The starting design was a 93-residue minibinder set against the copper chaperone PCu(A)C from an Ignavibacteria bacterium.

Target: MKMKYYLCFLLVISSVIAAQQNKTQATKIEVKDAWIRTSAEGSNSALFFEVVNNSDYPDTLLSAESNLAEVVEVHETFKRENDMMGMRKVNFVVIPPKSTVKFKPRDLHVMLIKLKKDLRQNEKGDATLLFKIAGKIKVNAIVRDMQMMMNK

Starting design: QETLIQAAAAELRDLVEKADDDDTEEDLEDVLMELLYAATGPEDEVFVDKKAIRKALHKIRDAPDEEDVEEYFEKFIEEVKEEREEEEEEEEQ

A model of the two together, with the target as the first chain:
């Protein structure tokens, strides 16, 4: 009699454990090729990278943090009427399943507003990206000059 | 701030001299826009006419020395700030 309940209880525990493991693998976010534009203390810079979602489920970039700047925001560049170019803060970026979202010049980027120090070529800079499902992902970027924006 | 503009002018001149063909003009426009954003501090929205970018780039490309590049870049920044102020005034009316 009690052995029946132990078998049912063990089956329930196993199902809960499997469900928890499935949740931890709902998204697989990788951040690649991270770089920061050279700039000087008190000025602005930008962080660029690629976000790869290798899962079947979407994720969402909610925010970014870094000690390099006083304010860190996700921005997008957009085209307005009459060939005007604009830039604005965005509150989130959806990362579709099985996709790569590029944060590159003239597109999405992480703005580093009012740098706390000079950023010189080949220095390292750290940031943290907060994703809705994947959570916090540390990004180690290399500082590169504007030659990185040239297709040569 | 002036030191930052001087460094930007030196980098612009170096890139312009190395990029001696039509295939790199759009890339140079992107560089100029990125340096503008760094100098203006886009707190809300920054708007710039693409024709103004190309005009400023051509003036910078034709500059005889780095001091003129710096002057042209400073004037471009001033023009963008003045245009932004005019748009804000029109929207309030």
């Amino acid at each position: 009699m009690k052995m029946k309940y132990y078998l049912c209880f063990l089956l329930v525990i196993s199902s809960v454990i499997a469900a928890q493991q499935n949740k931890t693998q709902a998204t697989k976010i990788e951040v690649k090729d991270a770089w920061i534009r050279t700039s000087a203390e008190g000025s602005n810079s930008a962080l660029f990278f690629e976000v790869v979602n290798n899962s079947d489920y979407p994720d969402t970039l909610l925010s970014a943090e870094s000690n390099l700047a006083e304010v860190v925001e996700v921005h997008e560049t957009f085209k307005r009427e009459n060939d005007m170019m604009g830039m604005r803060k965005v509150n989130f970026v959806v990362i579709p399943p099985k996709s790569t979202v590029k944060f590159k010049p003239r597109d999405l980027h992480v703005m580093l507003i009012k740098l706390k120090k000079d950023l010189r070529q080949n220095e390292k800079g750290d940031a943290t990206l907060l994703f809705k499902i994947a959570g916090k992902i540390k990004v180690n970027a290399i500082v590169r000059d504007m030659q990185m924006m040239m297709n040569k | 701030q002036e030191t930052l503009i001087q460094a930007a002018a030196a980098e612009l001149r170096d890139l312009v001299e190395k990029a001696d063909d039509d295939d790199t003009e759009e890339d140079l426009e992107d560089v100029l826009m990125e340096l503008l954003y760094a100098a203006t501090g886009p707190e809300d929205e920054v708007f710039v006419d693409k024709k103004a970018i190309r005009k400023a780039l051509h003036k910078i490309r034709d500059a005889p020395d780095e001091e003129d590049v710096e002057e042209y870049f400073e004037k471009f920044i001033e023009e963008v700030k003045e245009e932004r102020e005019e748009e804000e005034e029109e929207e309030e009316q």

The binder's first two helices lay against the target's Met146 and its neighbors, with salt bridges from binder Asp30 to target Arg106 and from binder Glu34 to target Arg37. A short binder strand paired with the target's backbone at Met85 and Met87. All structures and binding effects described here were predicted by computer, and none is an experimental finding.

## Mutant 1: L15N

Leu15, in the binder's first helix, packed against target Met146 and Gln147. What L15N produced was much tighter predicted binding, and this mutant became the baseline.

Asn15 had no lasting contact with the target, but binder Glu11, Glu26 and Glu29 now packed against target Ser39, Arg106 and Met85, respectively. Removing the leucine may have let the helices settle differently.

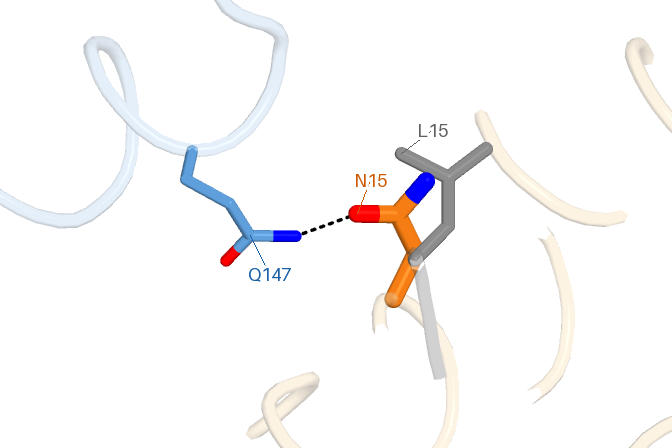
L15N near target Gln147, with the old binder overlaid on the new pose (old side chain gray, new orange, target residues blue). Only one of the repeated predictions is pictured each time, with dashes for its possible hydrogen bonds; only those that persist from model to model count as bonds in the text.

## Mutant 2: E11D, A19F, D23P, D44A

Binder Glu11 hydrogen-bonded to target Ser39, Ala19 had no stable contact, Asp23 grazed target Arg106, and Asp44 packed and made a backbone hydrogen bond with target Lys89. This mutant's predicted binding was far weaker than the baseline's.

Asp11 gained a salt bridge to target Arg37 and Phe19 reached target Gln147, but Ala44 lost the backbone bond. That loss, or proline in the second helix, may have outweighed the gains.

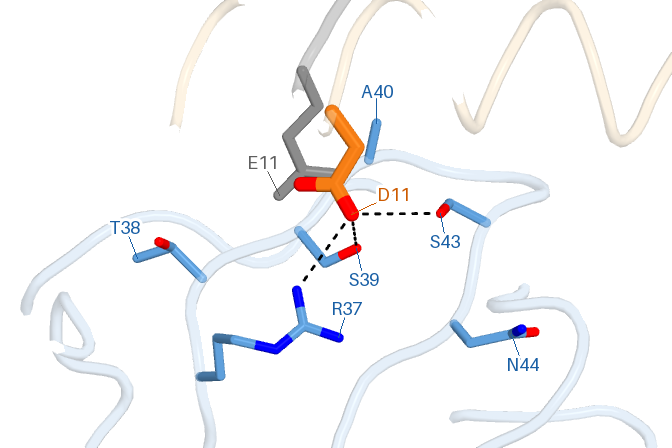
E11D among target Arg37, Ser39 and Ser43.

## Mutant 3: E11Q, E34Q, V46I, K50M

Binder Glu11 bonded to target Ser39, and Glu34 formed a salt bridge with target Arg37. Binder Val46 and Lys50 made backbone bonds to target Met87 and Asp83, with the lysine close to target Lys79. With these mutations, the binder was expected to bind more avidly, and all four entered the baseline.

Gln11 bonded to target Ser39 and Ser43, Gln34 bonded to target Arg37 and His109, and Ile46 kept its backbone bond. Met50 packed on target Asp83 and Met85. Removing a positive charge beside Lys79 plausibly helped, though no mutation was tested alone.

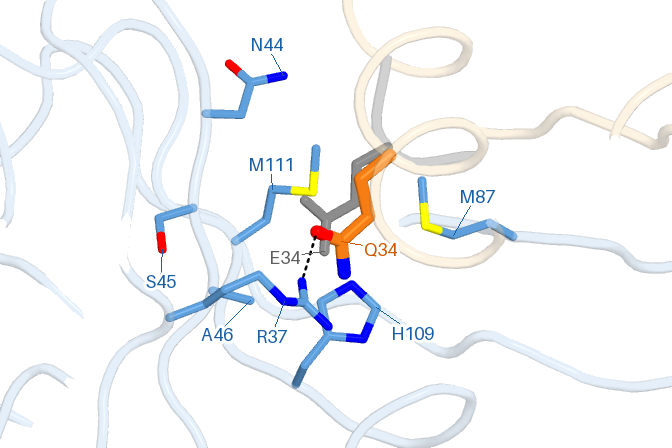
E34Q with target Arg37, Met87, His109 and Met111.

## Mutant 4: L4K, Y37R, A38H

Binder Leu4 and Ala38 touched the target only lightly, whereas Tyr37, in the loop after the second helix, hydrogen-bonded to target Glu73 and packed on His75 and Met87. Predicted binding under these mutations was impaired.

Lys4 made no stable contact, and His38 packed on target Ile113. The binder's new Arg37 retained only Met87, so losing the tyrosine's other contacts was a likely cost.

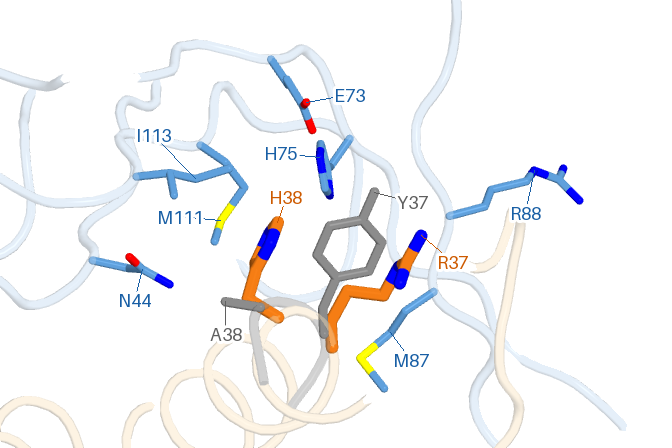
Y37R and A38H near target Glu73, His75, Met87 and Ile113.

## Mutant 5: R54K

Arg54, in the binder's third helix, formed a salt bridge with target Asp83. According to the prediction, R54K bound about as well as the baseline, which stayed in place.

Lys54 lost the bridge, while another appeared between binder Glu87 and target Arg80. The original pair was apparently dispensable or compensated for.

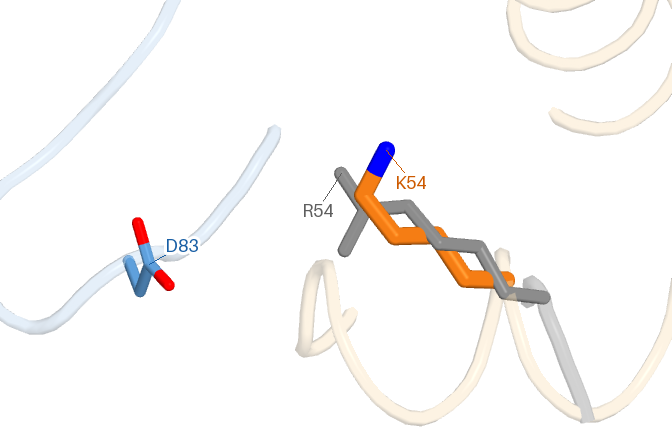
R54K beside target Asp83.

## Mutant 6: Q1F

Gln1, at the binder's amino terminus, had no regular partner on the target. Q1F produced weaker predicted binding.

Phe1 found no partner either, and the contacts did not explain the decline.

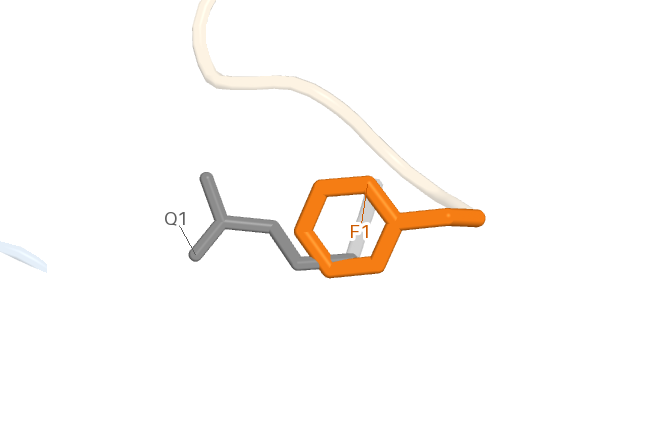
Q1F, with the old binder overlaid on the new pose and no target residue near enough to draw.

## Mutant 7: A8D, D14R, A38G

In the binder's first helix, Ala8 grazed target Ser43 and Asp14 made no stable contact. Binder Ala38 brushed target Asn44 and Ile113. Modelled binding was stronger than the baseline's, and all three mutations were carried forward.

Asp8 hydrogen-bonded to target Ser43, while binder Gln11 lost its bonds to the two serines. Arg14 only brushed target Thr38, and Gly38 made no lasting contact. Binder Glu26 and Asp27 both gained salt bridges to target Arg106. These new polar contacts may explain the gain, which could not be assigned to one mutation.

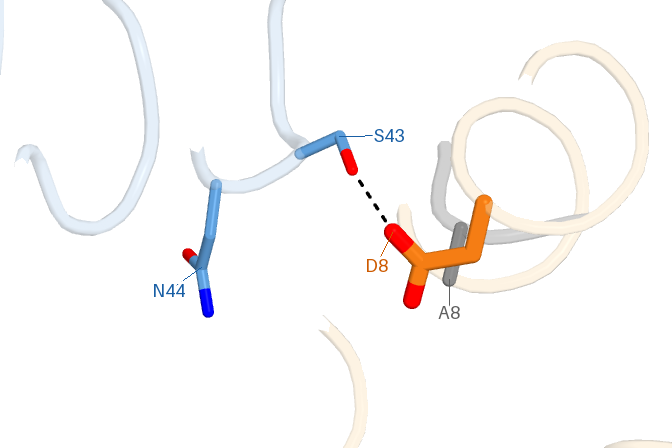
A8D next to target Ser43 and Asn44.

## Mutant 8: V48I

Val48, in the binder's strand, made a backbone hydrogen bond with target Met85. With V48I, the binder was predicted to bind less avidly.

Ile48 kept that bond, but binder Tyr37 lost its bond to target Glu73, and binder Asp44 and Ile53 lost packing on target Lys89 and Met85. One extra carbon may have disturbed the fit around the strand.

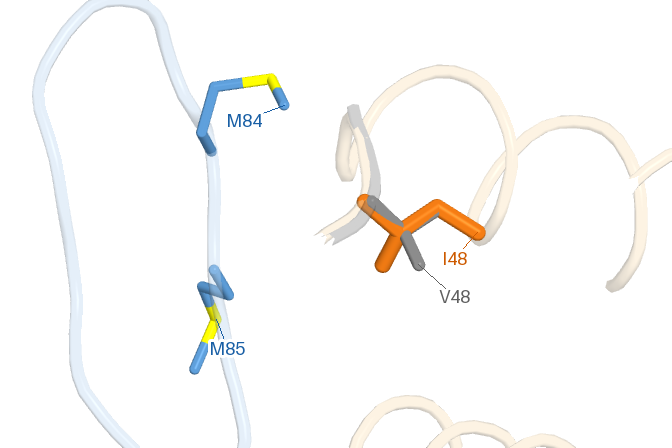
V48I alongside target Met84 and Met85.

## Mutant 9: K18M, V48A, M50F, R54E

Binder Lys18 and Arg54 formed salt bridges with target Asp145 and Asp83. Binder Val48 bonded to the backbone of target Met85, and Met50 packed on target Asp83 through Met85. Computed binding was severely impaired.

The mutant could not be placed on the target with confidence, so its contacts were unknown. Removing two bridging side chains and putting an acid near Asp83 were possible causes, as were the size changes at positions 48 and 50.

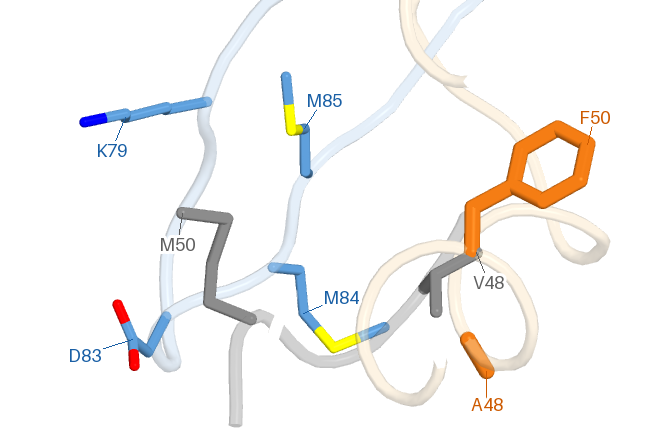
M50F and V48A overlaid on the earlier design's pose, near target Lys79, Asp83, Met84 and Met85.

## Mutant 10: V48F

Here phenylalanine replaced binder Val48, the backbone partner of target Met85. According to the prediction, this mutant bound worse than the baseline.

Phe48 kept the backbone bond and added packing on target Met87, but binder Glu26 and Asp27 lost their bridges to target Arg106. As with isoleucine, extra bulk seemed to cost contacts elsewhere.

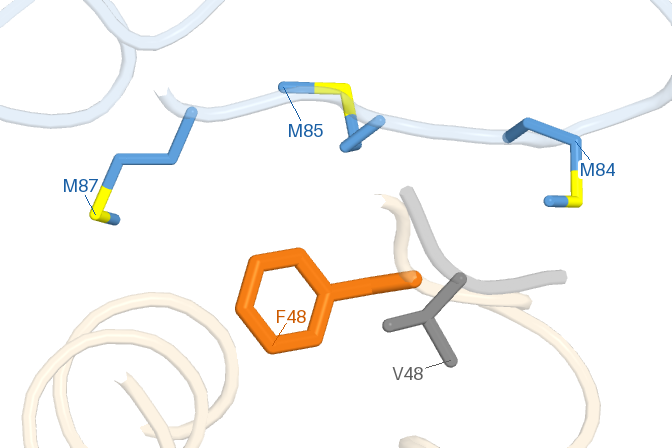
V48F with target Met84, Met85 and Met87.

## Mutant 11: D27K

Asp27, in the binder's second helix, formed a salt bridge with target Arg106 and packed on Met146 and Met148. The result of D27K was weaker predicted binding.

Lys27 reached the backbone of target Met149, but its own bridge to Arg106 and that of binder Glu26 were both gone. A positive charge probably suited the arginine's surroundings poorly.

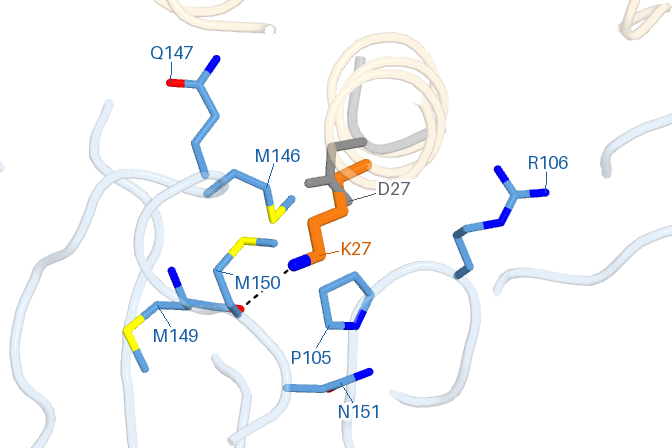
D27K near target Arg106, Met146 and Met149.

## Mutant 12: Q34T, Y37G, F47L

Binder Gln34 bonded to target Arg37. Binder Tyr37 bonded to target Glu73 and packed on His75, Met87, Met111 and Ile113, while Phe47 lay on target Phe78, Arg80 and Gly86. The predicted binding of this mutant was much weaker than the baseline's.

Thr34 lost target Arg37, Gly37 made only glancing contacts, and Leu47 no longer reached target Phe78. Shrinking three side chains at once likely left too little to fill the interface.

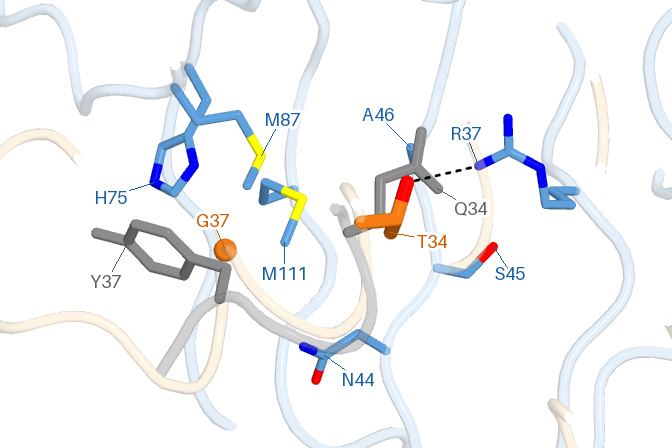
Q34T and Y37G amid target Arg37, Asn44, His75, Met87 and Met111.

## Mutant 13: Y37M

This mutation changed only binder Tyr37, with its bond to target Glu73 and its broad packing. With Y37M, the binder was expected to bind far less avidly.

Met37 still packed on target His75, Met87 and Met111, but lost Ile113 and the bonds to Glu73 and Asn44. Hydrophobic contact alone seemed unable to replace a ring bearing a hydroxyl.

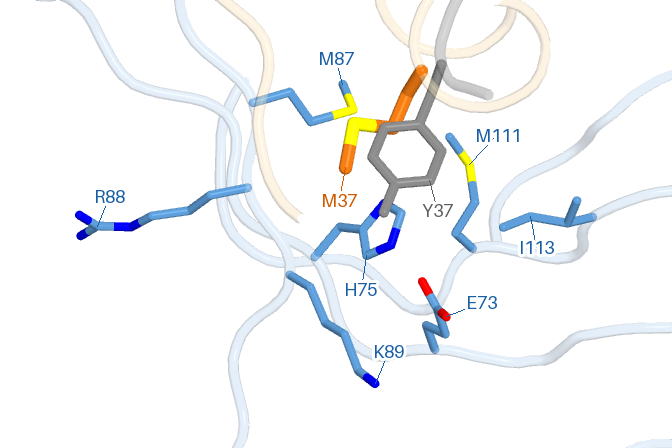
Y37M surrounded by target Glu73, His75, Met87, Met111 and Ile113.

## Mutant 14: L4V, Q11H, Y37M, E45G

Binder Leu4 packed on target Gly42 and Lys114, Gln11 bonded to the backbone of target Thr38, Tyr37 bonded to target Glu73, and Glu45 lay on target Arg88. Binding under these mutations was predicted to be impaired.

The pose shifted. Val4 packed on target Gly42 and Ser43, while His11 and Gly45 made only faint contacts. Met37 kept the tyrosine's packing partners but again lacked the Glu73 bond. The contacts left unclear why the decline was smaller than with Y37M alone.

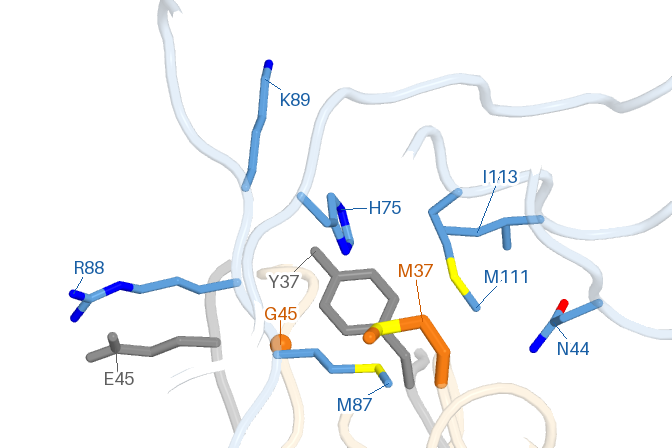
Y37M and E45G near target His75, Met87, Arg88 and Met111.

## Mutant 15: Y37S

Serine retained a hydroxyl but removed the ring with which binder Tyr37 covered target His75, Met87, Met111 and Ile113. In the prediction, Y37S bound worse than the baseline.

The binder moved, and Ser37 bonded to target His75 and packed only on Met87. Its hydroxyl was presumably on too short a side chain to reach target Glu73.

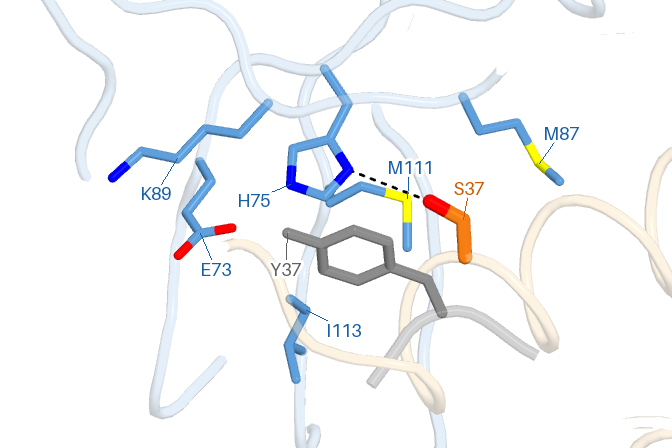
Y37S with target Glu73, His75 and Met87.

## Mutant 16: V31K

Val31, in the binder's second helix, packed on target Arg37 and Met146. What V31K produced was weaker modelled binding.

Lys31 bonded to the backbone of target Thr38 but left Met146, and the shifted binder lost both bridges to target Arg106. A long, positive side chain likely fitted poorly between an arginine and a methionine.

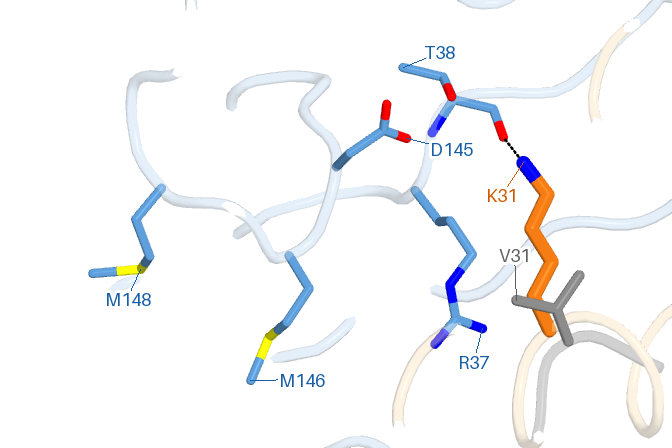
V31K near target Arg37, Thr38 and Met146.

## Mutant 17: D20E, L28M, I46R

Binder Asp20 and Leu28 both brushed target Met148, and Ile46 made a backbone bond with target Met87. Predicted binding fell far below the baseline's.

Glu20 had no stable contact, Met28 packed on target Gln147, and Arg46 kept the backbone bond. The pose changed, breaking the links from binder Lys18 to target Asp145 and binder Tyr37 to target Glu73. Those losses may explain the decline, but the responsible mutation was not isolated.

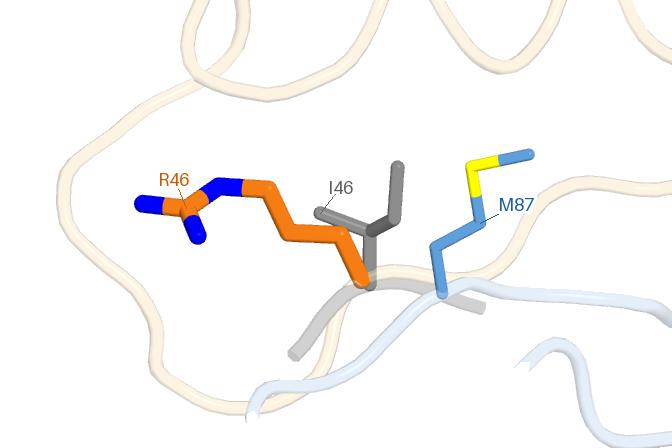
I46R beside target Met87.

## Mutant 18: E29L, Q34M, Y37P, E43D

Binder Glu29 grazed target Met85, and Glu43 had no steady partner. Binder Gln34 and Tyr37 hydrogen-bonded to target Arg37 and Glu73, respectively. With these mutations, the binder was predicted to bind much less avidly.

In a shifted pose, Leu29 packed on target Met85, and Met34 on target Ser45, Ala46 and Met111. Neither Pro37 nor Asp43 held a contact. The added packing apparently could not make up for the missing tyrosine and hydrogen bonds.

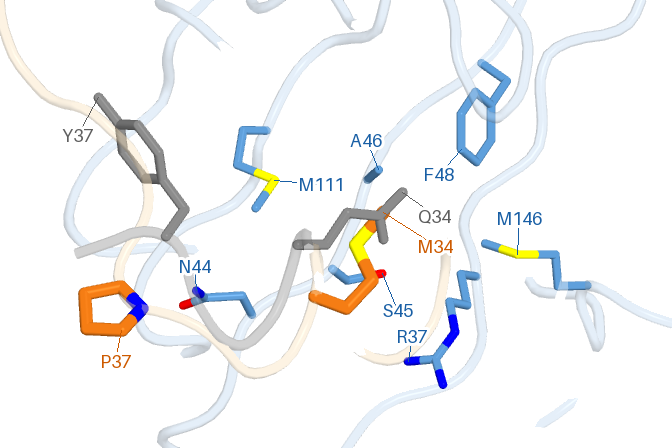
Q34M and Y37P near target Arg37, Ser45, Ala46 and Met111.

## The final design and the target's preferences

The best design was mutant 7, which carried A8D, E11Q, D14R, L15N, E34Q, A38G, V46I and K50M. It had a confidently modelled interface and was predicted to bind far better than the starting design.

Final design: QETLIQADAAQLRRNVEKADDDDTEEDLEDVLMQLLYGATGPEDEIFVDMKAIRKALHKIRDAPDEEDVEEYFEKFIEEVKEEREEEEEEEEQ

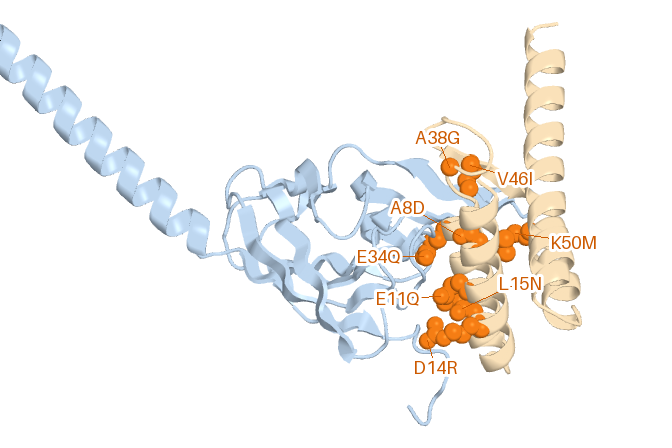
The final complex, with the target pale blue, the binder pale orange and the mutated side chains as orange spheres.

The predictions favored tyrosine at binder position 37, where the ring covered target His75, Met87, Met111 and Ile113 and the hydroxyl could reach Glu73. Every mutant that replaced it fared worse. They also favored a strand paired with target Met85 and Met87, with valine rather than a larger residue at binder position 48. Binder Phe47 and Met50 packed around this pairing, though their separate contributions were not tested.

On the second helix, the preferred design had acidic residues at positions 26 and 27 facing target Arg106, a compact hydrophobic residue at 31, and glutamine at 34 bonding to target Arg37. On the first, asparagine was clearly favored over leucine at 15, while Asp8 and Lys18 supplied polar links to target Ser43 and Asp145.

The predictions argued against lysine at binder positions 27 and 31, added bulk at 48, and loss of the tyrosine at 37. A new local contact was seldom enough when established ones broke elsewhere.